# Binding a strand and helix of an Actinorhabdospora filicis N-acetyltransferase

The site on this N-acetyltransferase from Actinorhabdospora filicis poses a mixed chemical problem. A β-strand offers backbone hydrogen bonds, while the neighbouring helix and its surroundings intersperse nonpolar side chains with serine, histidine and arginine. A binder must accommodate both kinds of surface in a single pose. All structures and binding effects described here are computed, not measured.

Target sequence: MTRKPGLLSVRAMDIVIRAELPGEEKIIDDLHLAAFGEEKLPRLLAALRSSGHWRYSFVAEAEGEVVGHVAFTRGWVDAPERLAEVAVLSPLGVRPDVQKRGVGRALVAHGVSVLAGEGWPVVFLEGDPRYYSRLGWEAGGPHGFEPPSTRIPAPAFQIVKLPAYEPWITGRLVYPEAFWLTDSVGLRG

Starting minibinder, 66 residues: QSLLDRFGQVPIPVRIVDENGEDIEEPLNITILVPPELSEEEKERIKESHKRTLRIFFSDRNPVVE

Computed backbone of the complex, before any changes:
Amino acid sequence: MTRKPGLLSVRAMDIVIRAELPGEEKIIDDLHLAAFGEEKLPRLLAALRSSGHWRYSFVAEAEGEVVGHVAFTRGWVDAPERLAEVAVLSPLGVRPDVQKRGVGRALVAHGVSVLAGEGWPVVFLEGDPRYYSRLGWEAGGPHGFEPPSTRIPAPAFQIVKLPAYEPWITGRLVYPEAFWLTDSVGLRG
Amino acid sequence: QSLLDRFGQVPIPVRIVDENGEDIEEPLNITILVPPELSEEEKERIKESHKRTLRIFFSDRNPVVE
Repeated sequence: MTRKPGLLSVRAMDIVIRAELPGEEKIIDDLHLAAFGEEKLPRLLAALRSSGHWRYSFVAEAEGEVVGHVAFTRGWVDAPERLAEVAVLSPLGVRPDVQKRGVGRALVAHGVSVLAGEGWPVVFLEGDPRYYSRLGWEAGGPHGFEPPSTRIPAPAFQIVKLPAYEPWITGRLVYPEAFWLTDSVGLRG
Repeated sequence: QSLLDRFGQVPIPVRIVDENGEDIEEPLNITILVPPELSEEEKERIKESHKRTLRIFFSDRNPVVE
């Protein structure tokens, strides 16, 4: 019979989750660059911030430092009855040295809880289904949603339904222009 | 530190446990910052809402959210 390391080796990780504050744009850009190594992420964030569709931006702090960030932008579902406003989660980043400790999950849980309380019907993301499907995210296609581009692999196009969701909300997700202008939609090649 | 003093706080610790309720990972102590003028009742409602989403988004890990 084997035992994992006992409670003597377990240390709590303390994080604060809050809204982004003015002046944190560069710290957030640098965090995403360190997490993904892609120069387009700061450009995407700048475009989203100025798009008129920027809606929610949350940070996680540990030991007084920003270690994680998630943003939610307004998008739309082009439903048969009318255009429905929906939320798009992008980006989500956690500083490499604190990854795999639940910070990303906590940020997403916070954002989704806020969105649910604000009456949003559904949240969309493009993400690794091996990670997100274990967290209650589901592929959008079986629920009657179509991705905004064929460059998005169907399994990566995922949703979470919120209490305000209604079944008439089906159809193609429409991204705000910022995703297109920064070449941030799916894969090229 | 001083930021924490200017906001209301909603602590929501998350533990990951085995079938016997024993911690198997480092606990995550989350504090949500809220407007300082919220009543205790309003903070309690926020806490319960966040507990629901935390249970969902940690559901593959056997979470205890208090």

In the starting model, the binder's second strand pairs with the backbone of target M13, I15 and I17. Its second helix lies along the target helix that includes R105, A109 and S113, and its first helix meets target V16, R18 and L21. Every substitution is in the binder, and each mutant is built on and compared with the best design so far.

## 1. T53→W

The substitution T53→W is expected to enhance affinity. In the binder's second helix, threonine packs against target A109, V112 and S113 and hydrogen-bonds to the A109 backbone. Tryptophan gives up that bond but keeps the packing and extends it to target V160 and L162. The added nonpolar coverage probably outweighs the lost bond. This mutant becomes the best design so far.

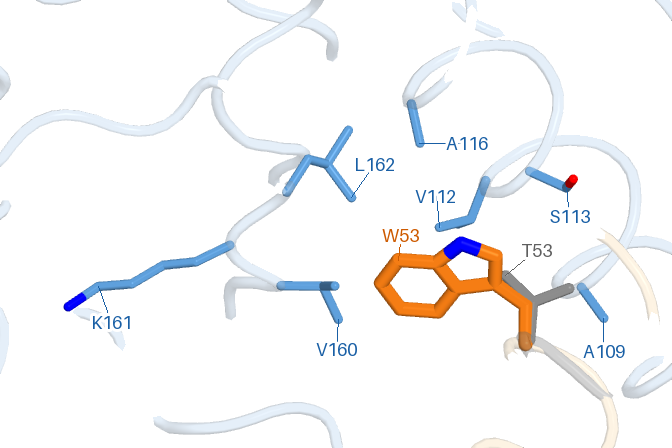
T53→W near target A109, V112, V160 and L162, with the old side chain gray, the new one orange and target residues blue. Each close-up shows one of several predicted models, with close polar atoms joined by dashes; the text goes by what most predictions agree on, which may be fewer bonds.

## 2. S49→A

With S49→A, predicted affinity is essentially unchanged. Serine, one helical turn before W53, hydrogen-bonds to target S113, whereas alanine only grazes it. The bond seems to contribute little, perhaps because water can satisfy both hydroxyls equally well. Serine is retained.

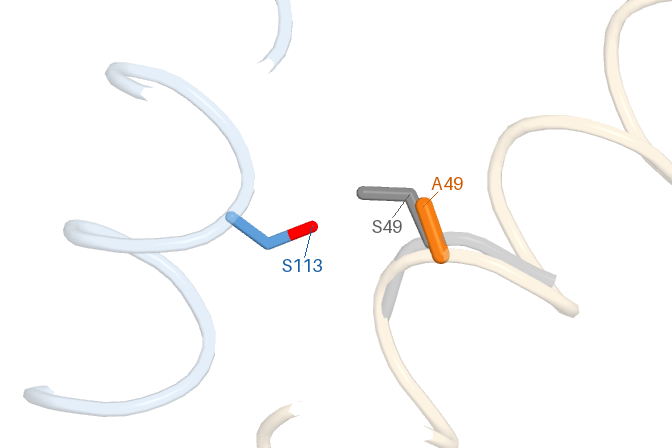
S49→A beside target S113.

## 3. H50→N, W53→L and I56→R

The mutant combining H50→N, W53→L and I56→R is predicted to bind about as tightly as the best design so far. Asparagine preserves histidine's hydrogen bonds to target H110 and S113, though not its packing. Leucine covers target A109, V112 and S113 but falls short of V160 and L162. Arginine replaces a marginal contact with target L135 by a hydrogen bond to the target G136 backbone. Gains and losses may cancel, but they cannot be separated here, and none of the substitutions is kept.

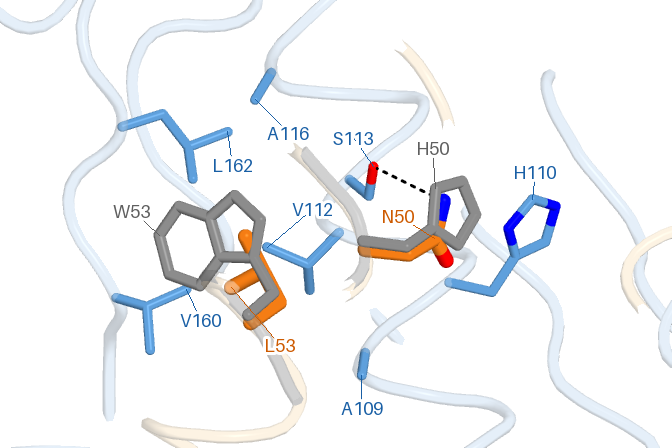
W53→L and H50→N with target A109, H110, V112, S113, V160 and L162.

## 4. S49→R

Introducing S49→R makes no appreciable difference to predicted affinity. The longer side chain hydrogen-bonds to both the side chain and backbone of target S113 and packs against S113 and G117. Elsewhere, binder I32 loses contact with target I17. Since alanine, serine and arginine perform alike, position 49 appears tolerant. The best design so far stands.

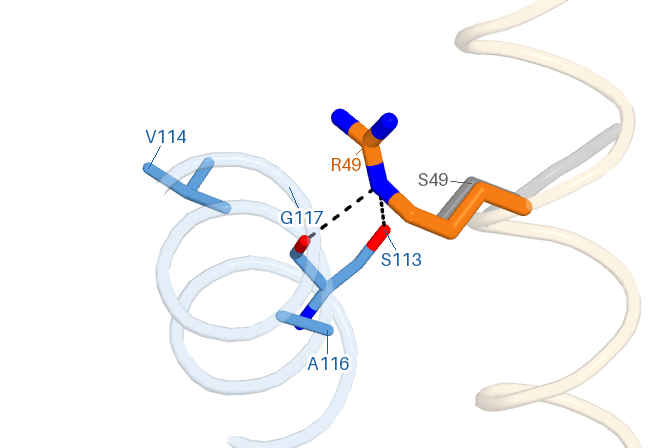
S49→R near target S113 and G117.

## 5. L3→N, L54→M and F58→P

Together, L3→N, L54→M and F58→P are expected to reduce affinity sharply. In the first helix, leucine packs on target R18 and L21, while asparagine scarcely reaches L21. Methionine keeps the contact with target A109, but proline abandons phenylalanine's packing on target G102 and R105. The pose shifts, and binder F57 loses its contacts with target R105, V108 and A109. Proline lacks a backbone NH and may distort the second helix, although its effect is not isolated. The mutant is discarded.

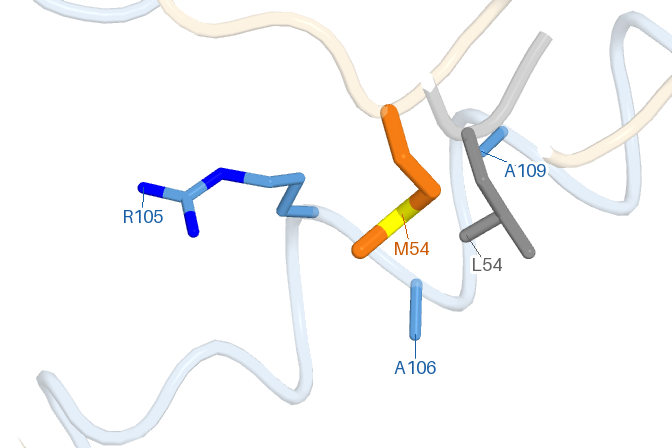
L54→M near target R105, A106 and A109.

## 6. S2→E, H50→V and D60→R

A mutant carrying S2→E, H50→V and D60→R is predicted to bind much more weakly. Position 2 makes no lasting contact in either form. Valine forfeits histidine's hydrogen bonds and most of its packing with target H110 and S113. In the loop after the second helix, the charge reversal exchanges a salt bridge with target R105 for one with target E138. Binder E25 now pairs with R105, but binder F57 loses its links to target R105 and V160, and binder I32 leaves target I17. The new ion pairs apparently fail to offset these losses, and nothing is carried forward.

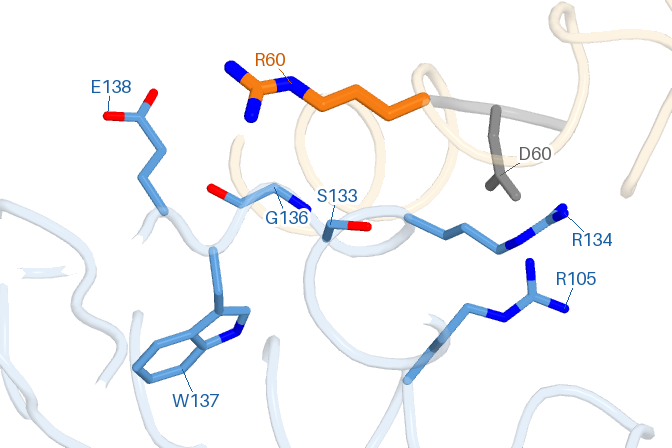
D60→R among target R105, R134, G136 and E138.

## 7. S49→R, H50→F and I56→L

Predicted affinity holds steady under S49→R, H50→F and I56→L. Arginine again engages target S113 and G117. Phenylalanine cannot form histidine's side-chain hydrogen bonds, but it packs on target A109, H110 and S113, and its backbone bonds to S113. Leucine, like isoleucine, only brushes target L135. Packing may stand in for polar contacts at position 50. The best design so far is unchanged.

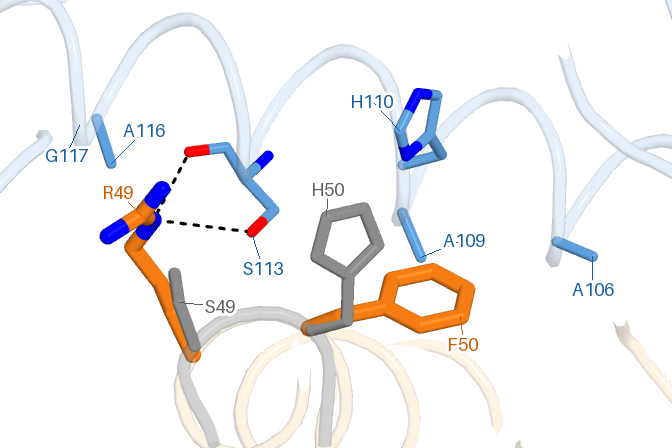
H50→F and S49→R along target A109, H110, S113 and G117.

## 8. F57→R

On its own, F57→R is expected to reduce affinity greatly. Phenylalanine, in the second helix, occupies a hydrophobic patch formed by target V108, A109, V112, L135, W137 and V160. Arginine keeps the backbone hydrogen bond to target R105 and adds one to the L135 backbone, but packs only on A109 and L135. A charged group is probably a poor exchange for a ring that covers this nonpolar surface. Phenylalanine stays.

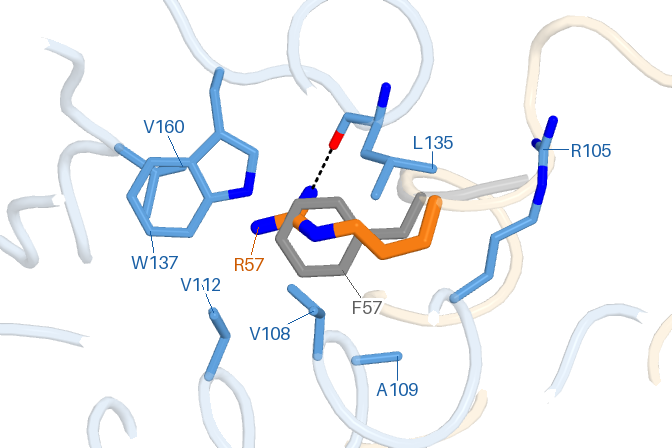
F57→R among target V108, A109, V112, L135, W137 and V160.

## 9. H50→F

The single mutant H50→F is predicted to bind neither more tightly nor more weakly. The ring packs on target A109 and H110, and a backbone hydrogen bond to target S113 appears as histidine's side-chain bonds vanish. Binder I32 again loses target I17. Histidine's particular hydrogen bonds thus seem replaceable, but with no predicted gain the substitution is not adopted.

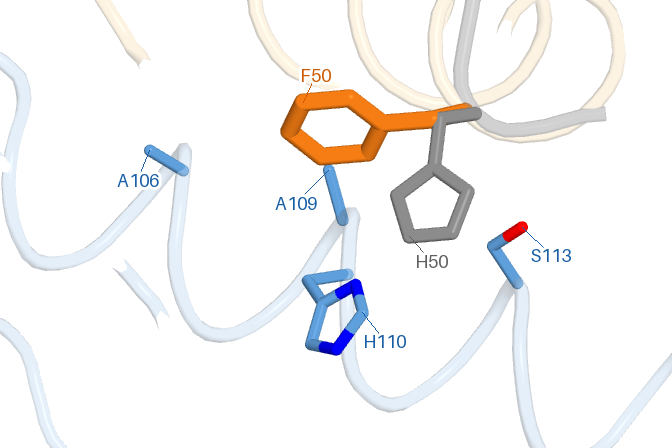
H50→F beside target A109, H110 and S113.

## 10. P13→R, I24→V and S49→R

The combination of P13→R, I24→V and S49→R is predicted to bind more tightly. Position 13, in the binder's first strand, and position 24, in a loop, have no persistent target contact before or after. Arginine at 49 makes the contacts with target S113 and G117 that brought no benefit alone. Binder E26 gains packing on target A12, while binder I30 and I32 lose target A106 and I17, respectively. These contacts do not explain the improvement, and no single substitution can claim it. All three join W53 in the new best design so far.

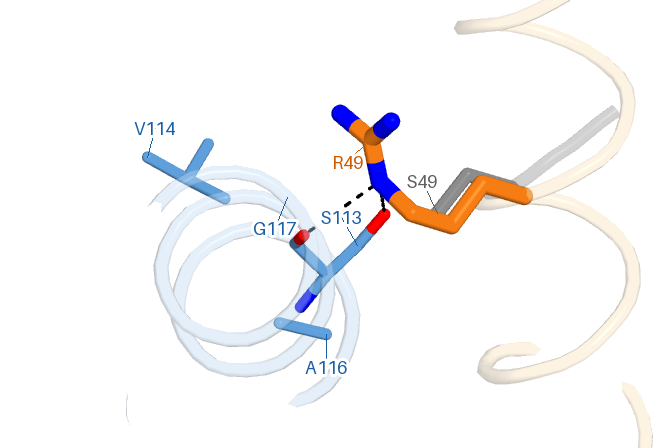
S49→R with target S113, V114, A116 and G117.

## 11. L28→F

The substitution L28→F is expected to reduce affinity. Leucine, on the binder's second strand, sits against target M13, I15 and G102, and phenylalanine loses I15. The adjoining loop also loosens: binder E26 leaves target R11, and binder P27 loses its packing on target A12 and its backbone hydrogen bond with M13. The rigid ring probably fits poorly here and disturbs the start of the strand pairing. Leucine remains.

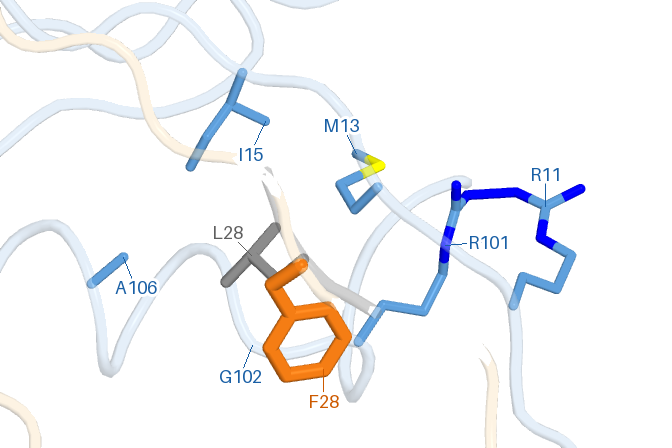
L28→F near target R11, M13, I15 and G102.

## 12. R49→S, W53→V and I56→L

With R49→S, W53→V and I56→L, the binder is predicted to bind more weakly. Serine now hardly contacts target S113, and valine reaches only target A109 and V112, giving up S113, V160 and L162. Position 56 stays peripheral. Binder H50 also loses its hydrogen bonds to S113, and binder L54 its packing on target A106. Shortening the side chains at 49 and 53 together plausibly loosens the helix, though their shares are unknown. The mutant is set aside.

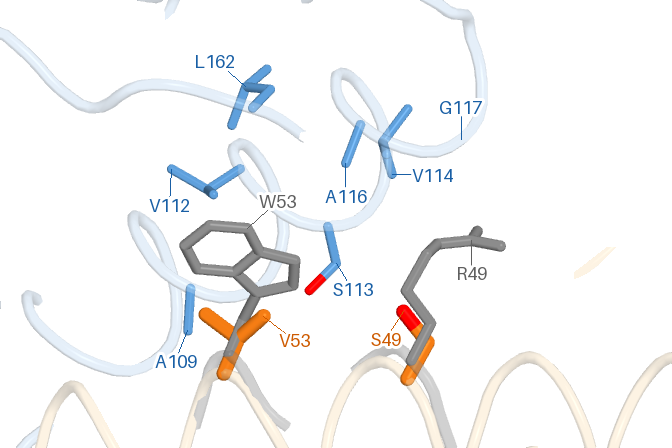
W53→V and R49→S near target A109, V112, S113, G117 and L162.

## 13. H50→L, F57→R and F58→Q

The substitutions H50→L, F57→R and F58→Q are jointly expected to reduce affinity. Leucine packs on target A109, H110 and S113 but lacks histidine's side-chain hydrogen bonds. Arginine makes no stable contact, vacating the hydrophobic patch, and glutamine leaves target G102 and R105 to bond with target R134. Binder R49 loses its bonds to S113, and binder R61 approaches the like charge of R134. The result is consistent with mutant 8, although the contacts do not show why the penalty is milder. None of these substitutions is kept.

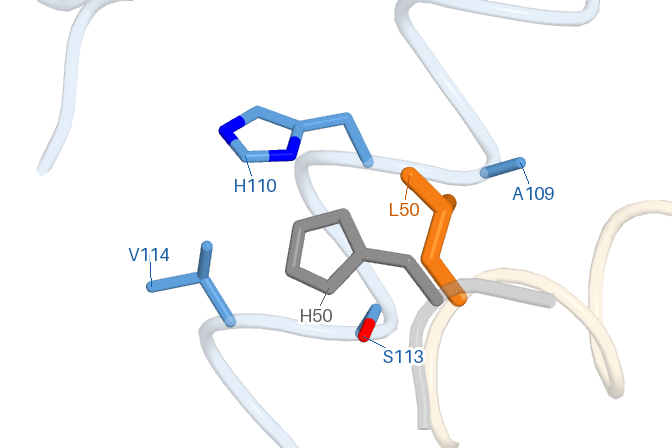
H50→L beside target A109, H110 and S113.

## 14. L3→F, I30→G and L33→F

For L3→F, I30→G and L33→F, a large reduction in affinity is expected. The complex cannot be modelled reliably, so the new contacts are unknown. Beforehand, binder L3 packs on target R18 and L21, I30 on target I15 and I17, and L33 on target V16 and R18. Glycine removes a nonpolar side chain and makes the paired strand more flexible, which could explain the loss, but either phenylalanine may contribute. The mutant is dropped.

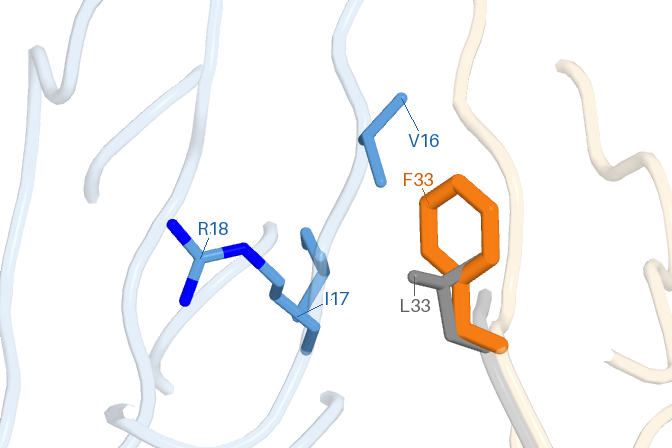
L33→F, overlaid on the earlier design's pose, near target V16, I17 and R18.

## 15. F57→M

Making the substitution F57→M leaves predicted affinity at about the same level. Methionine retains the backbone hydrogen bond to target R105 and the packing on V108, A109, V112 and L135, but no longer reaches W137 or V160. Set against arginine, this suggests that nonpolar coverage of the patch matters more than aromaticity. The best design so far keeps F57.

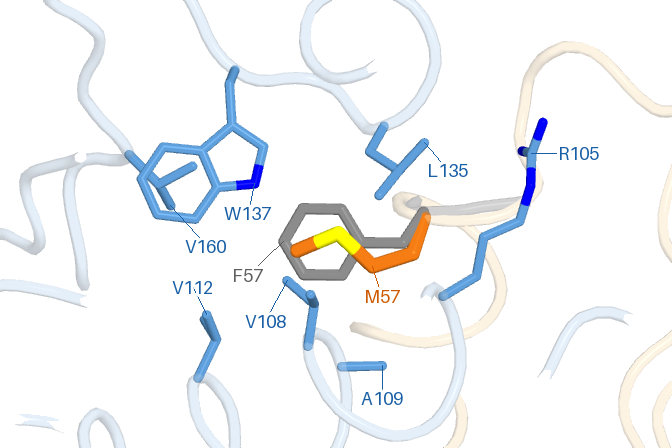
F57→M among target V108, A109, V112, L135 and W137.

## 16. E25→D, L33→F and F57→Y

The mutant bearing E25→D, L33→F and F57→Y is predicted to bind far more weakly. Loop position 25 has no regular contact either way. Phenylalanine at 33 keeps leucine's contacts with target V16, I17 and R18, yet binder L3 loses target R18 and L21, and binder E26 loses target A12. Tyrosine hydrogen-bonds to target W137 but no longer packs on V112, W137 or V160. Its hydroxyl may misplace the ring, or F33 may crowd the first helix; this mutant cannot distinguish the two. It is not carried forward.

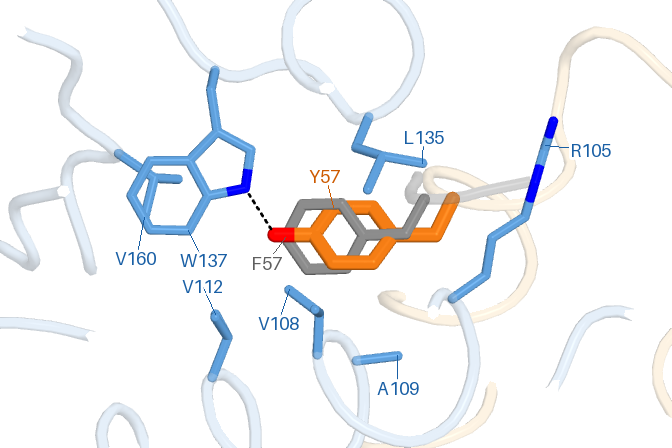
F57→Y among target V108, V112, L135, W137 and V160.

## The final design and the needs of the site

The best design overall is mutant 10, which differs from the start by P13→R, I24→V, S49→R and T53→W. It is predicted to bind much more tightly than the starting design, and its interface is modelled with confidence.

Final sequence: QSLLDRFGQVPIRVRIVDENGEDVEEPLNITILVPPELSEEEKERIKERHKRWLRIFFSDRNPVVE

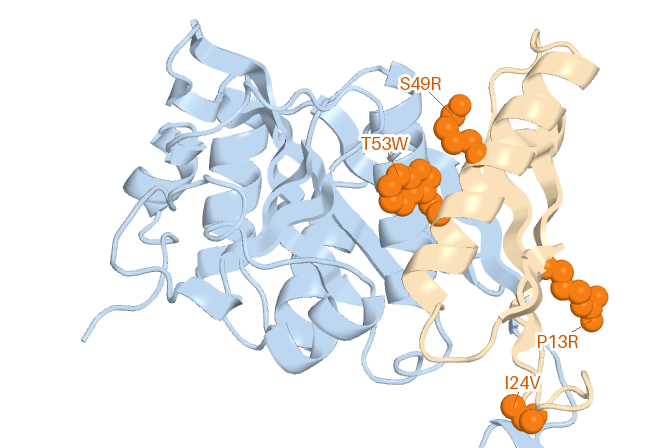
The final complex, with the target pale blue, the binder pale orange and side chains that differ from the start shown as orange spheres.

The predictions favor a binder that pairs a strand with target M13 to I17 while laying a nonpolar helical face over target A109 and V112. On the strand, they favor leucine over phenylalanine at binder position 28. Aliphatic I30 and L33, and L3 in the first helix, are best retained, although they were changed only in combinations.

On the helix, position 57 calls for a hydrophobic side chain, phenylalanine or methionine, against target V108, V112 and L135. Position 53 favors a large nonpolar residue, with tryptophan reaching target V160 and L162, though leucine is tolerated in one combination. Position 50 accepts histidine or phenylalanine against target H110, and position 49 is permissive. Binder F58 and D60 provide packing and a complementary charge at target R105.

The clearest things to avoid are arginine at 57 and phenylalanine at 28. Glycine at 30, phenylalanine at 33, valine at 50 or 53, tyrosine at 57, proline at 58 and charge reversal at 60 are suspect, on the weaker evidence of combined substitutions. Overall, the predictions favor preserving strand pairing and nonpolar coverage over adding hydrogen bonds or salt bridges.